# Designing a minibinder for a DUF3284 protein

A phenylalanine on one of the target's helices lies between two helices of the starting binder. The target is a DUF3284 domain-containing protein from Streptococcus pluranimalium, and the binder is an 86-residue minibinder. All structures and binding effects here are model predictions, not experimental findings.

Target: MKVEKKVQVSVDKLFDVVTASLKNDYKQNTSQPLFDDNIHPGLTYLKSFGRNQQHQVKVLLTAFEKPRLYEVVFSSNRGKQTVSYCFSSLSKDESTITYQQKVSEADFFQKANNFLLNKLFKRSIERQIEAQLNALANQAKNSSVK

Starting binder: MSKLELVLELLEEFFEEALKQERKKNPLVNLFSNPTMGKKFEFQDAYDEFQKSGSVSELVDFLDEYAEELDSEALKEKLEELKKFQ

Predicted starting complex, target first:
């Protein structure tokens, strides 16, 4: 899945939001702060999901190339999901966001089951990603610095 | 309508409504979290049981628990139709 969107904000401001989001997610899931010097490919932590926290996902940062690219891999017993954001400057205050998502299931049953579910929810997922890109851009515009 | 068709329609409507409510509670986007990921895991567990056994009981339990958080009488009425297959 690939979604591209033009936004009226610089790549630097977009990447500042990415950095702040990573720090917040890390703190929420590990109860520890994340400092800039510790943000490298290979950074990893666990997230828990579900009403009883019964589902665990490993987050692995695989690319963090300010201000153009970040990539993360989410791994669970159901498979892996790779998400990447690429920011390309068009002008001083105009950028292109390229979102990419890849899913790799753990086995054939999970692959078949997830294929049906993803087909059914395709429009909902696309709307969610468009809303997420809009929210990213709006936060970058309004958060012209801390 | 068939049991499968009802299940698929309910799930789409519940996910759409859950996404709307999540964004109202948290207008800021967390780029390292899919806001529906937790619900997708719980759904997948319930859906796996439905596919394995043909029973809708796990799906009903999943949807019933979230019906109180959702403000939609149409979804509640459709959920009552699904309960008839238990």
């Amino acid at each position: 899945m690939k979604v591209e969107k033009k936004v009226q904000v610089s790549v630097d401001k977009l990447f500042d939001v990415v950095t702040a989001s990573l720090k917040n997610d890390y703190k929420q899931n590990t109860s520890q702060p994340l400092f800039d010097d510790n943000i490298h490919p290979g950074l990893t932590y666990l997230k828990s999901f579900g009403r009883n926290q019964q589902h665990q996902v490993k987050v692995l940062l695989t690319a963090f190339e300010k201000p153009r690219l970040y990539e993360v891999v989410f791994s669970s017993n159901r498979g892996k999901q790779t998400v990447s954001y690429c920011f390309s400057s068009l002008s001083k205050d105009e950028s292109t966001i390229t979102y990419q998502q890849k899913v790799s299931e753990a086995d054939f049953f999970q692959k078949a089951n997830n294929f049906l579910l993803n087909k059914l929810f395709k429009r909902s997922i696309e709307r969610q990603i468009e809303a997420q890109l809009n929210a990213l851009a709006n936060q970058a515009k309004n958060s012209s610095v801390k | 309508m068939s049991k499968l068709e009802l299940v698929l329609e309910l799930l789409e409507e519940f996910f759409e409504e859950a996404l709307k409510q999540e964004r109202k509670k948290n207008p800021l986007v967390n780029l390292f979290s899919n806001p529906t990921m937790g619900k997708k895991f719980e759904f997948q567990d319930a859906y796996d049981e439905f596919q394995k056994s043909g029973s809708v009981s796990e799906l009903v339990d999943f949807l019933d628990e979230y019906a109180e958080e959702l403000d939609s009488e149409a979804l509640k009425e459709k959920l009552e139709e699904l309960k008839k297959f238990q």

Each candidate carries substitutions in the parent, the best binder so far.

## Helix 1 and the loop

Problem: Binder Glu12, Leu19 and Arg23 graze target Leu120, rest on target Gln128 and brush target Ala131, respectively. Does Glu12Asp/Leu19Asn/Arg23Tyr bind more tightly than the parent?

Solution: No, predicted binding is essentially unchanged, and the parent stays. Asn19 meets target Arg123 and Arg127, while Tyr23 hydrogen-bonds to Gln128. Packing lost elsewhere may offset these gains.

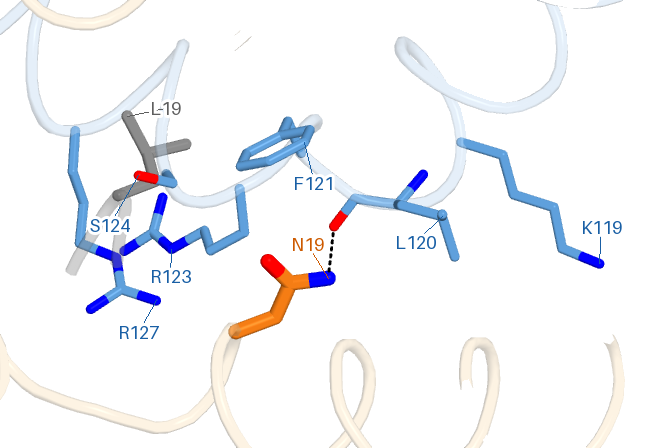
Leu19Asn near target Arg123 and Arg127, with the old binder laid onto the new pose (old side chain gray, new orange, target residues blue). Each close-up shows one of several predicted models, with close polar atoms joined by dashes; the description keeps to bonds found in a majority of the models.

Problem: Binder Phe32 nestles among target Val18, Leu22, Tyr70 and Val72, Glu42 hydrogen-bonds to target Arg51's backbone, and Tyr66 has no steady partner. Which way does affinity move with Phe32Tyr/Glu42Asn/Tyr66His?

Solution: Downward, by prediction, with no reliable placement on the target. A hydroxyl may suit this mostly greasy pocket poorly, though the other substitutions could contribute.

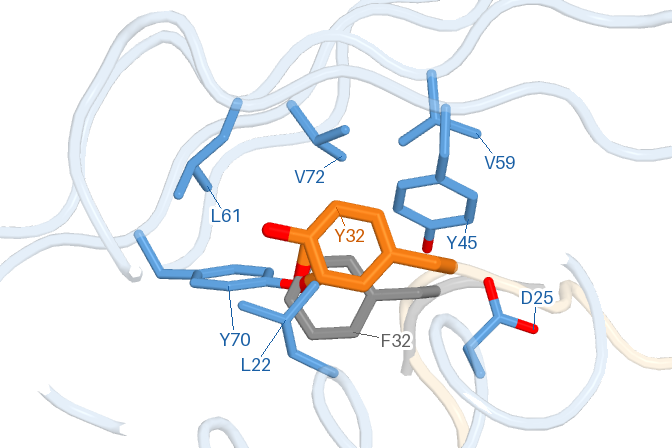
Phe32Tyr among target Leu22, Tyr70 and Val72.

## The start of helix 2

Problem: Binder Met37 leans on Phe49 in the target's strands. Is there any benefit from Met37Trp?

Solution: Yes, a predicted benefit, and this becomes the parent. Trp37 keeps Phe49 and adds target Val57 and Phe74. Its broad ring probably covers the hydrophobic surface better, although the binder shifts and loses hydrogen bonds to target Asn113 and Asn114.

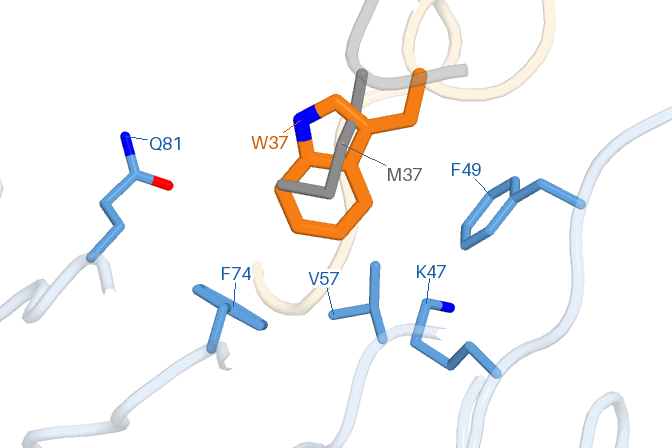
Met37Trp beside target Phe49, Val57 and Phe74.

Problem: Binder Lys40 lies against target Phe108 and Phe109. Does Lys40Tyr bind less well?

Solution: No, about as well in the model, so Lys40 stays. Tyr40 touches target Phe109 and Phe121 and hydrogen-bonds to Phe109's backbone, perhaps merely replacing the packing that lysine's long stem supplies.

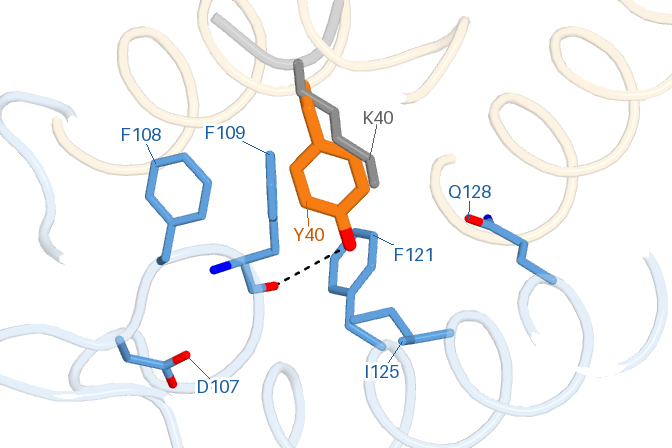
Lys40Tyr near target Phe108, Phe109 and Phe121.

## Charged edges and aromatic contacts

Problem: Binder Glu16 forms a salt bridge with target Arg127. Which direction does binding move with Glu16Trp?

Solution: Nowhere; the prediction stays flat and the parent stands. Trp16 rests on Arg127, suggesting that a ring against arginine can replace the charge pair.

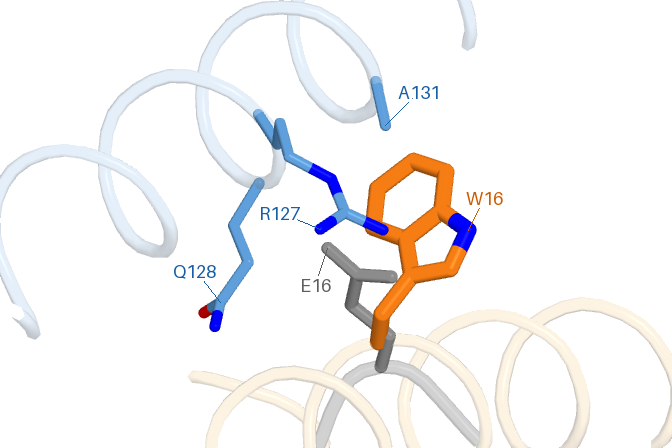
Glu16Trp beside target Arg127.

Problem: Binder Phe32 occupies the pocket by target Val18 and Val72, and Glu65 on helix 3 pairs with target Arg51. Does Phe32Leu/Glu65Leu compromise binding?

Solution: Yes, predicted binding suffers, and the complex becomes uncertain. Leucine may underfill the pocket at 32 and cannot form a salt bridge at 65; either could matter.

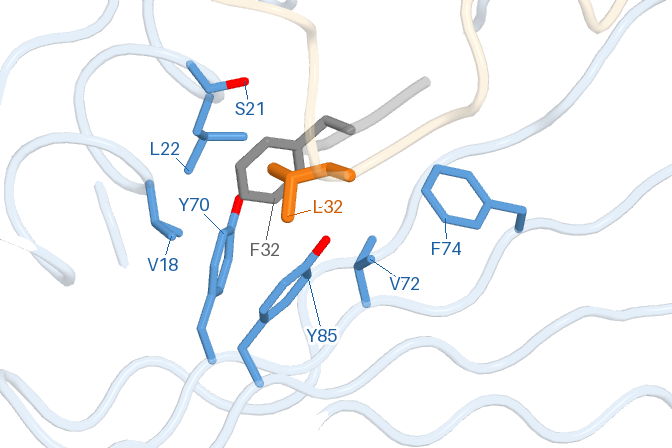
Phe32Leu among target Val18, Leu22, Tyr70 and Val72.

Problem: Binder Glu12 and Glu16 both form salt bridges with target Arg127. Does Glu12Leu/Glu16Met bind more tightly?

Solution: No, computed binding is about the same, and neither substitution is kept. The binder shifts, with Leu12 reaching target Phe109 and Phe121, and Met16 reaching Phe121, Ser124 and Ile125. Hydrophobic packing apparently balances the lost polar contacts.

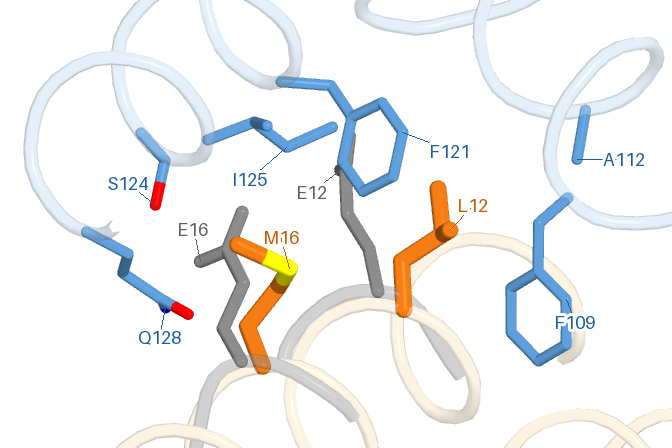
Glu12Leu/Glu16Met near target Phe109, Phe121 and Ile125, with the old binder laid onto the new pose.

Problem: Binder Trp37 and Phe41 share target Phe49 and Val57, while Lys40 touches target Phe108 and Phe109. Where does affinity go with Trp37Tyr/Lys40Tyr/Phe41Val?

Solution: Sharply downward in the prediction, leaving no dependable arrangement. Lys40Tyr alone is neutral, so shrinking the two aromatics over the strands is the likelier cause.

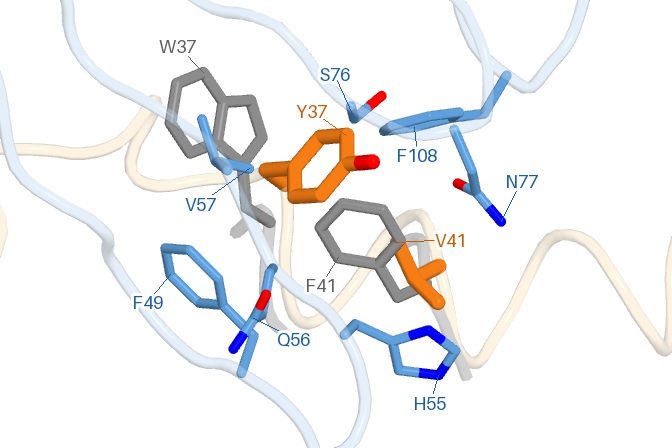
Trp37Tyr/Phe41Val near target Phe49, His55 and Val57, with the variant laid onto the parent's pose.

Problem: Binder Glu12 pairs with target Arg127, and Tyr47 contacts target Leu117. Does Glu12Lys/Tyr47Phe bring any benefit?

Solution: No benefit and no harm are predicted, so the parent remains. Lys12 turns to target Phe121 and Phe47 meets target Asn113. The salt bridge at 12 seems dispensable, unless opposing effects cancel.

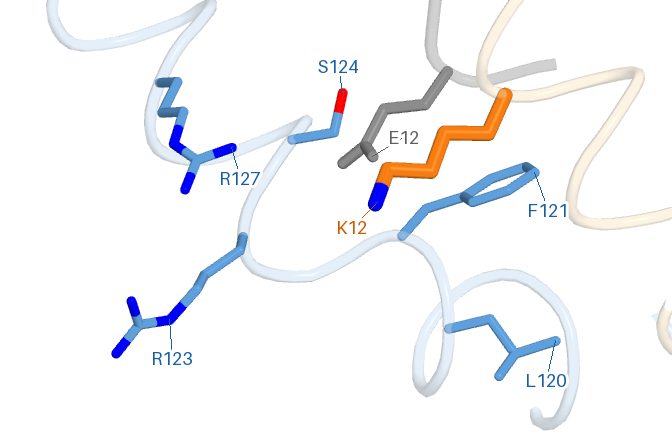
Glu12Lys near target Phe121 and Arg127.

Problem: Binder Leu11 only skims target Phe121, and loop residue Asn34 only skims target Gln128. Does Leu11Tyr/Asn34Leu bind less well?

Solution: Yes, less well by prediction, and its position on the target is unresolved. Such faint original contacts do not explain the loss.

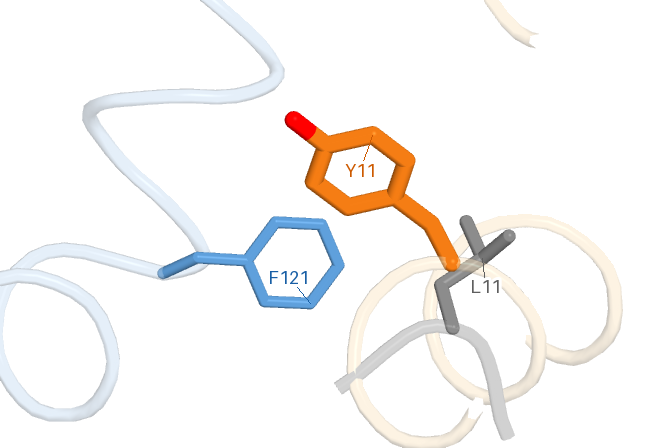
Leu11Tyr beside target Phe121.

Problem: Binder Glu16 and Glu65 pair with target Arg127 and Arg51, respectively, and Trp37 covers target Phe49, Val57 and Phe74. Which way does binding move with Glu16Lys/Trp37Tyr/Glu65Leu?

Solution: Downward in the model, without a trustworthy complex. Lysine could repel Arg127, and Trp37Tyr and Glu65Leu each appear in an earlier setback, but none is tested alone.

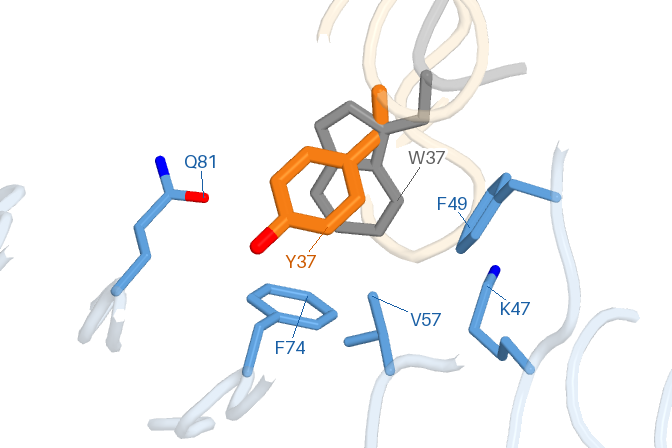
Trp37Tyr near target Phe49, Val57 and Phe74.

## Along helix 2

Problem: Binder Phe43 has no steady target contact in this parent, and Tyr47 touches target Leu117. Does Phe43Met/Tyr47Phe compromise binding?

Solution: No, it is a large predicted improvement and becomes the parent. Met43 reaches target Phe121, Phe47 spans target Asn113, Leu116 and Leu117, and binder Phe15 gains target Ser124 and Ile125. Flexible methionine and a hydroxyl-free ring may fit this hydrophobic face more closely. Tyr47Phe brings no gain alongside Glu12Lys, so Met43 or the pairing may be what matters.

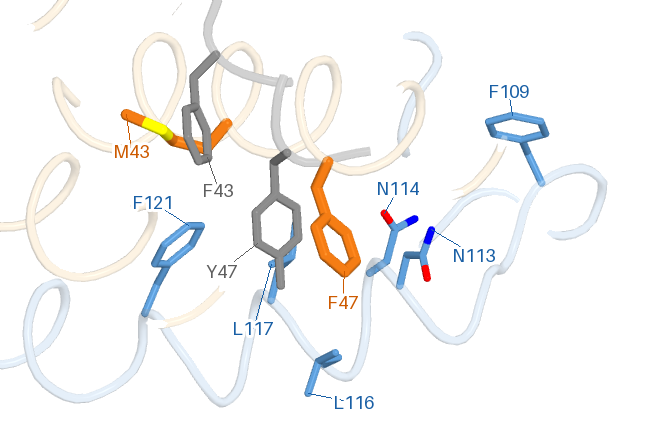
Phe43Met/Tyr47Phe against target Leu116, Leu117 and Phe121.

Problem: Binder Thr36 sits against target Ile125 and Gln128, while Gly38 hardly reaches target Phe49. Does Thr36Ala/Gly38Tyr bind more tightly?

Solution: Yes, tighter binding is predicted, and both are carried forward. Ala36 just grazes Ile125, while Tyr38 lies on Phe49 and target His55. Added packing may help, as may replacing glycine and threonine with residues better suited to a helix.

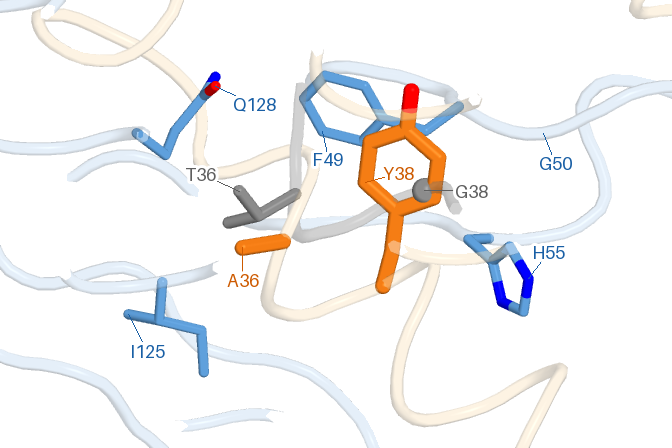
Thr36Ala/Gly38Tyr near target Phe49, His55 and Ile125.

## The flanks of the site

Problem: Binder Glu12 touches target Leu120, Phe15 spans target Phe121, Ser124 and Ile125, and Leu28 meets target Ala135, Leu136 and Gln139. Which direction does affinity take with Glu12Lys/Phe15Ile/Leu28Met?

Solution: Steeply downward, as computed. Lys12 retains Leu120, but Ile15 keeps only Phe121 and Met28 scarcely reaches Gln139. Since Glu12Lys is tolerated earlier, thinner packing at 15 and 28 is the likelier explanation.

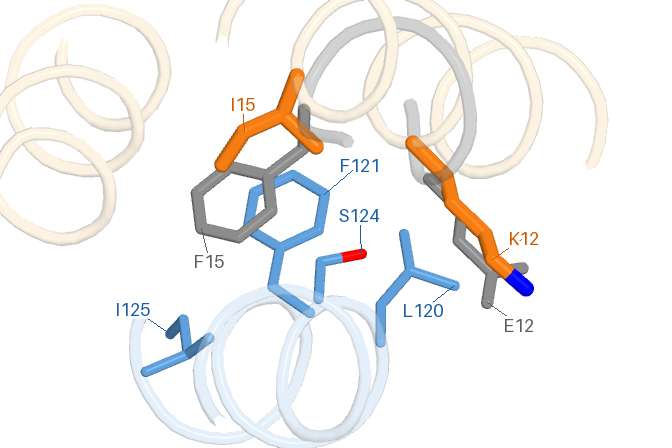
Glu12Lys/Phe15Ile near target Leu120, Phe121 and Ile125.

Problem: Binder Leu4 lacks a steady partner, Tyr38 contacts target Phe49 and His55, and Gln51 hydrogen-bonds to target Asn113. Is there any benefit from Leu4Phe/Tyr38Glu/Gln51Met?

Solution: Yes, a predicted benefit, making this the parent. Phe4 reaches target Leu116, Glu38 keeps Phe49, and Met51 packs against Asn113. Extra nonpolar coverage may help, though no single substitution can be credited. A ring at 38 appears unnecessary.

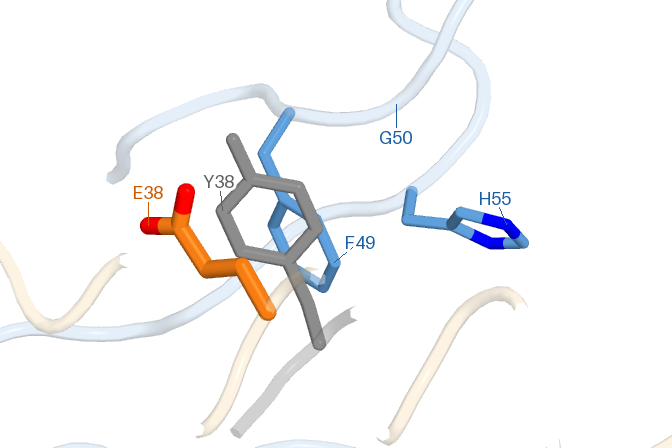
Tyr38Glu near target Phe49 and His55.

Problem: Binder Arg23 rests on and hydrogen-bonds to target Gln128. Does Arg23Trp bind less well?

Solution: Yes, predicted binding is weaker, so Arg23 stays. Trp23 meets target Ala131, Gln132 and Ala135 instead, while binder Leu19 loses Gln128 and Glu16 loses its hydrogen bond to target Ser124. Polar contact with Gln128, which the earlier Tyr23 also makes, may help seat helix 1.

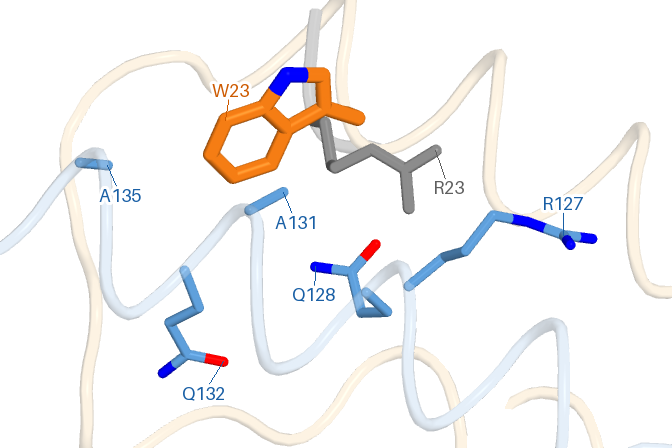
Arg23Trp near target Gln128, Ala131, Gln132 and Ala135.

## What the target wants

The best design carries Leu4Phe/Thr36Ala/Met37Trp/Gly38Glu/Phe43Met/Tyr47Phe/Gln51Met. It is predicted to bind far better than the start, with a confidently modelled interface.

Final binder: MSKFELVLELLEEFFEEALKQERKKNPLVNLFSNPAWEKKFEMQDAFDEFMKSGSVSELVDFLDEYAEELDSEALKEKLEELKKFQ

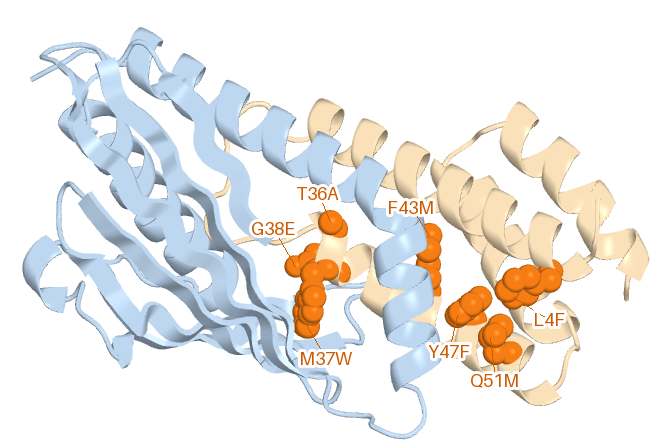
The final complex, with the target pale blue, the binder pale orange and side chains that differ from the start as orange spheres.

The predictions favor hydrophobic coverage of three areas. Binder Leu31 and Phe32 fill the pocket around target Val18 and Tyr70. Large aromatics, Trp37 and Phe41, cover the strands around target Phe49, with tryptophan's advantage shown in isolation. Phe15, Met43 and Phe47 line the target's helical face from Leu116 to Ile125, with Phe4 at its edge.

Around these areas, the predictions favor a hydrogen-bonding side chain at binder position 23 for target Gln128 and, less certainly, an acid at 65 for target Arg51. Positions 12, 16 and 40 accept varied chemistry. They argue against tryptophan at 23 and, on evidence from combined substitutions, against replacing Phe32 or shrinking Phe15, Trp37 or Phe41.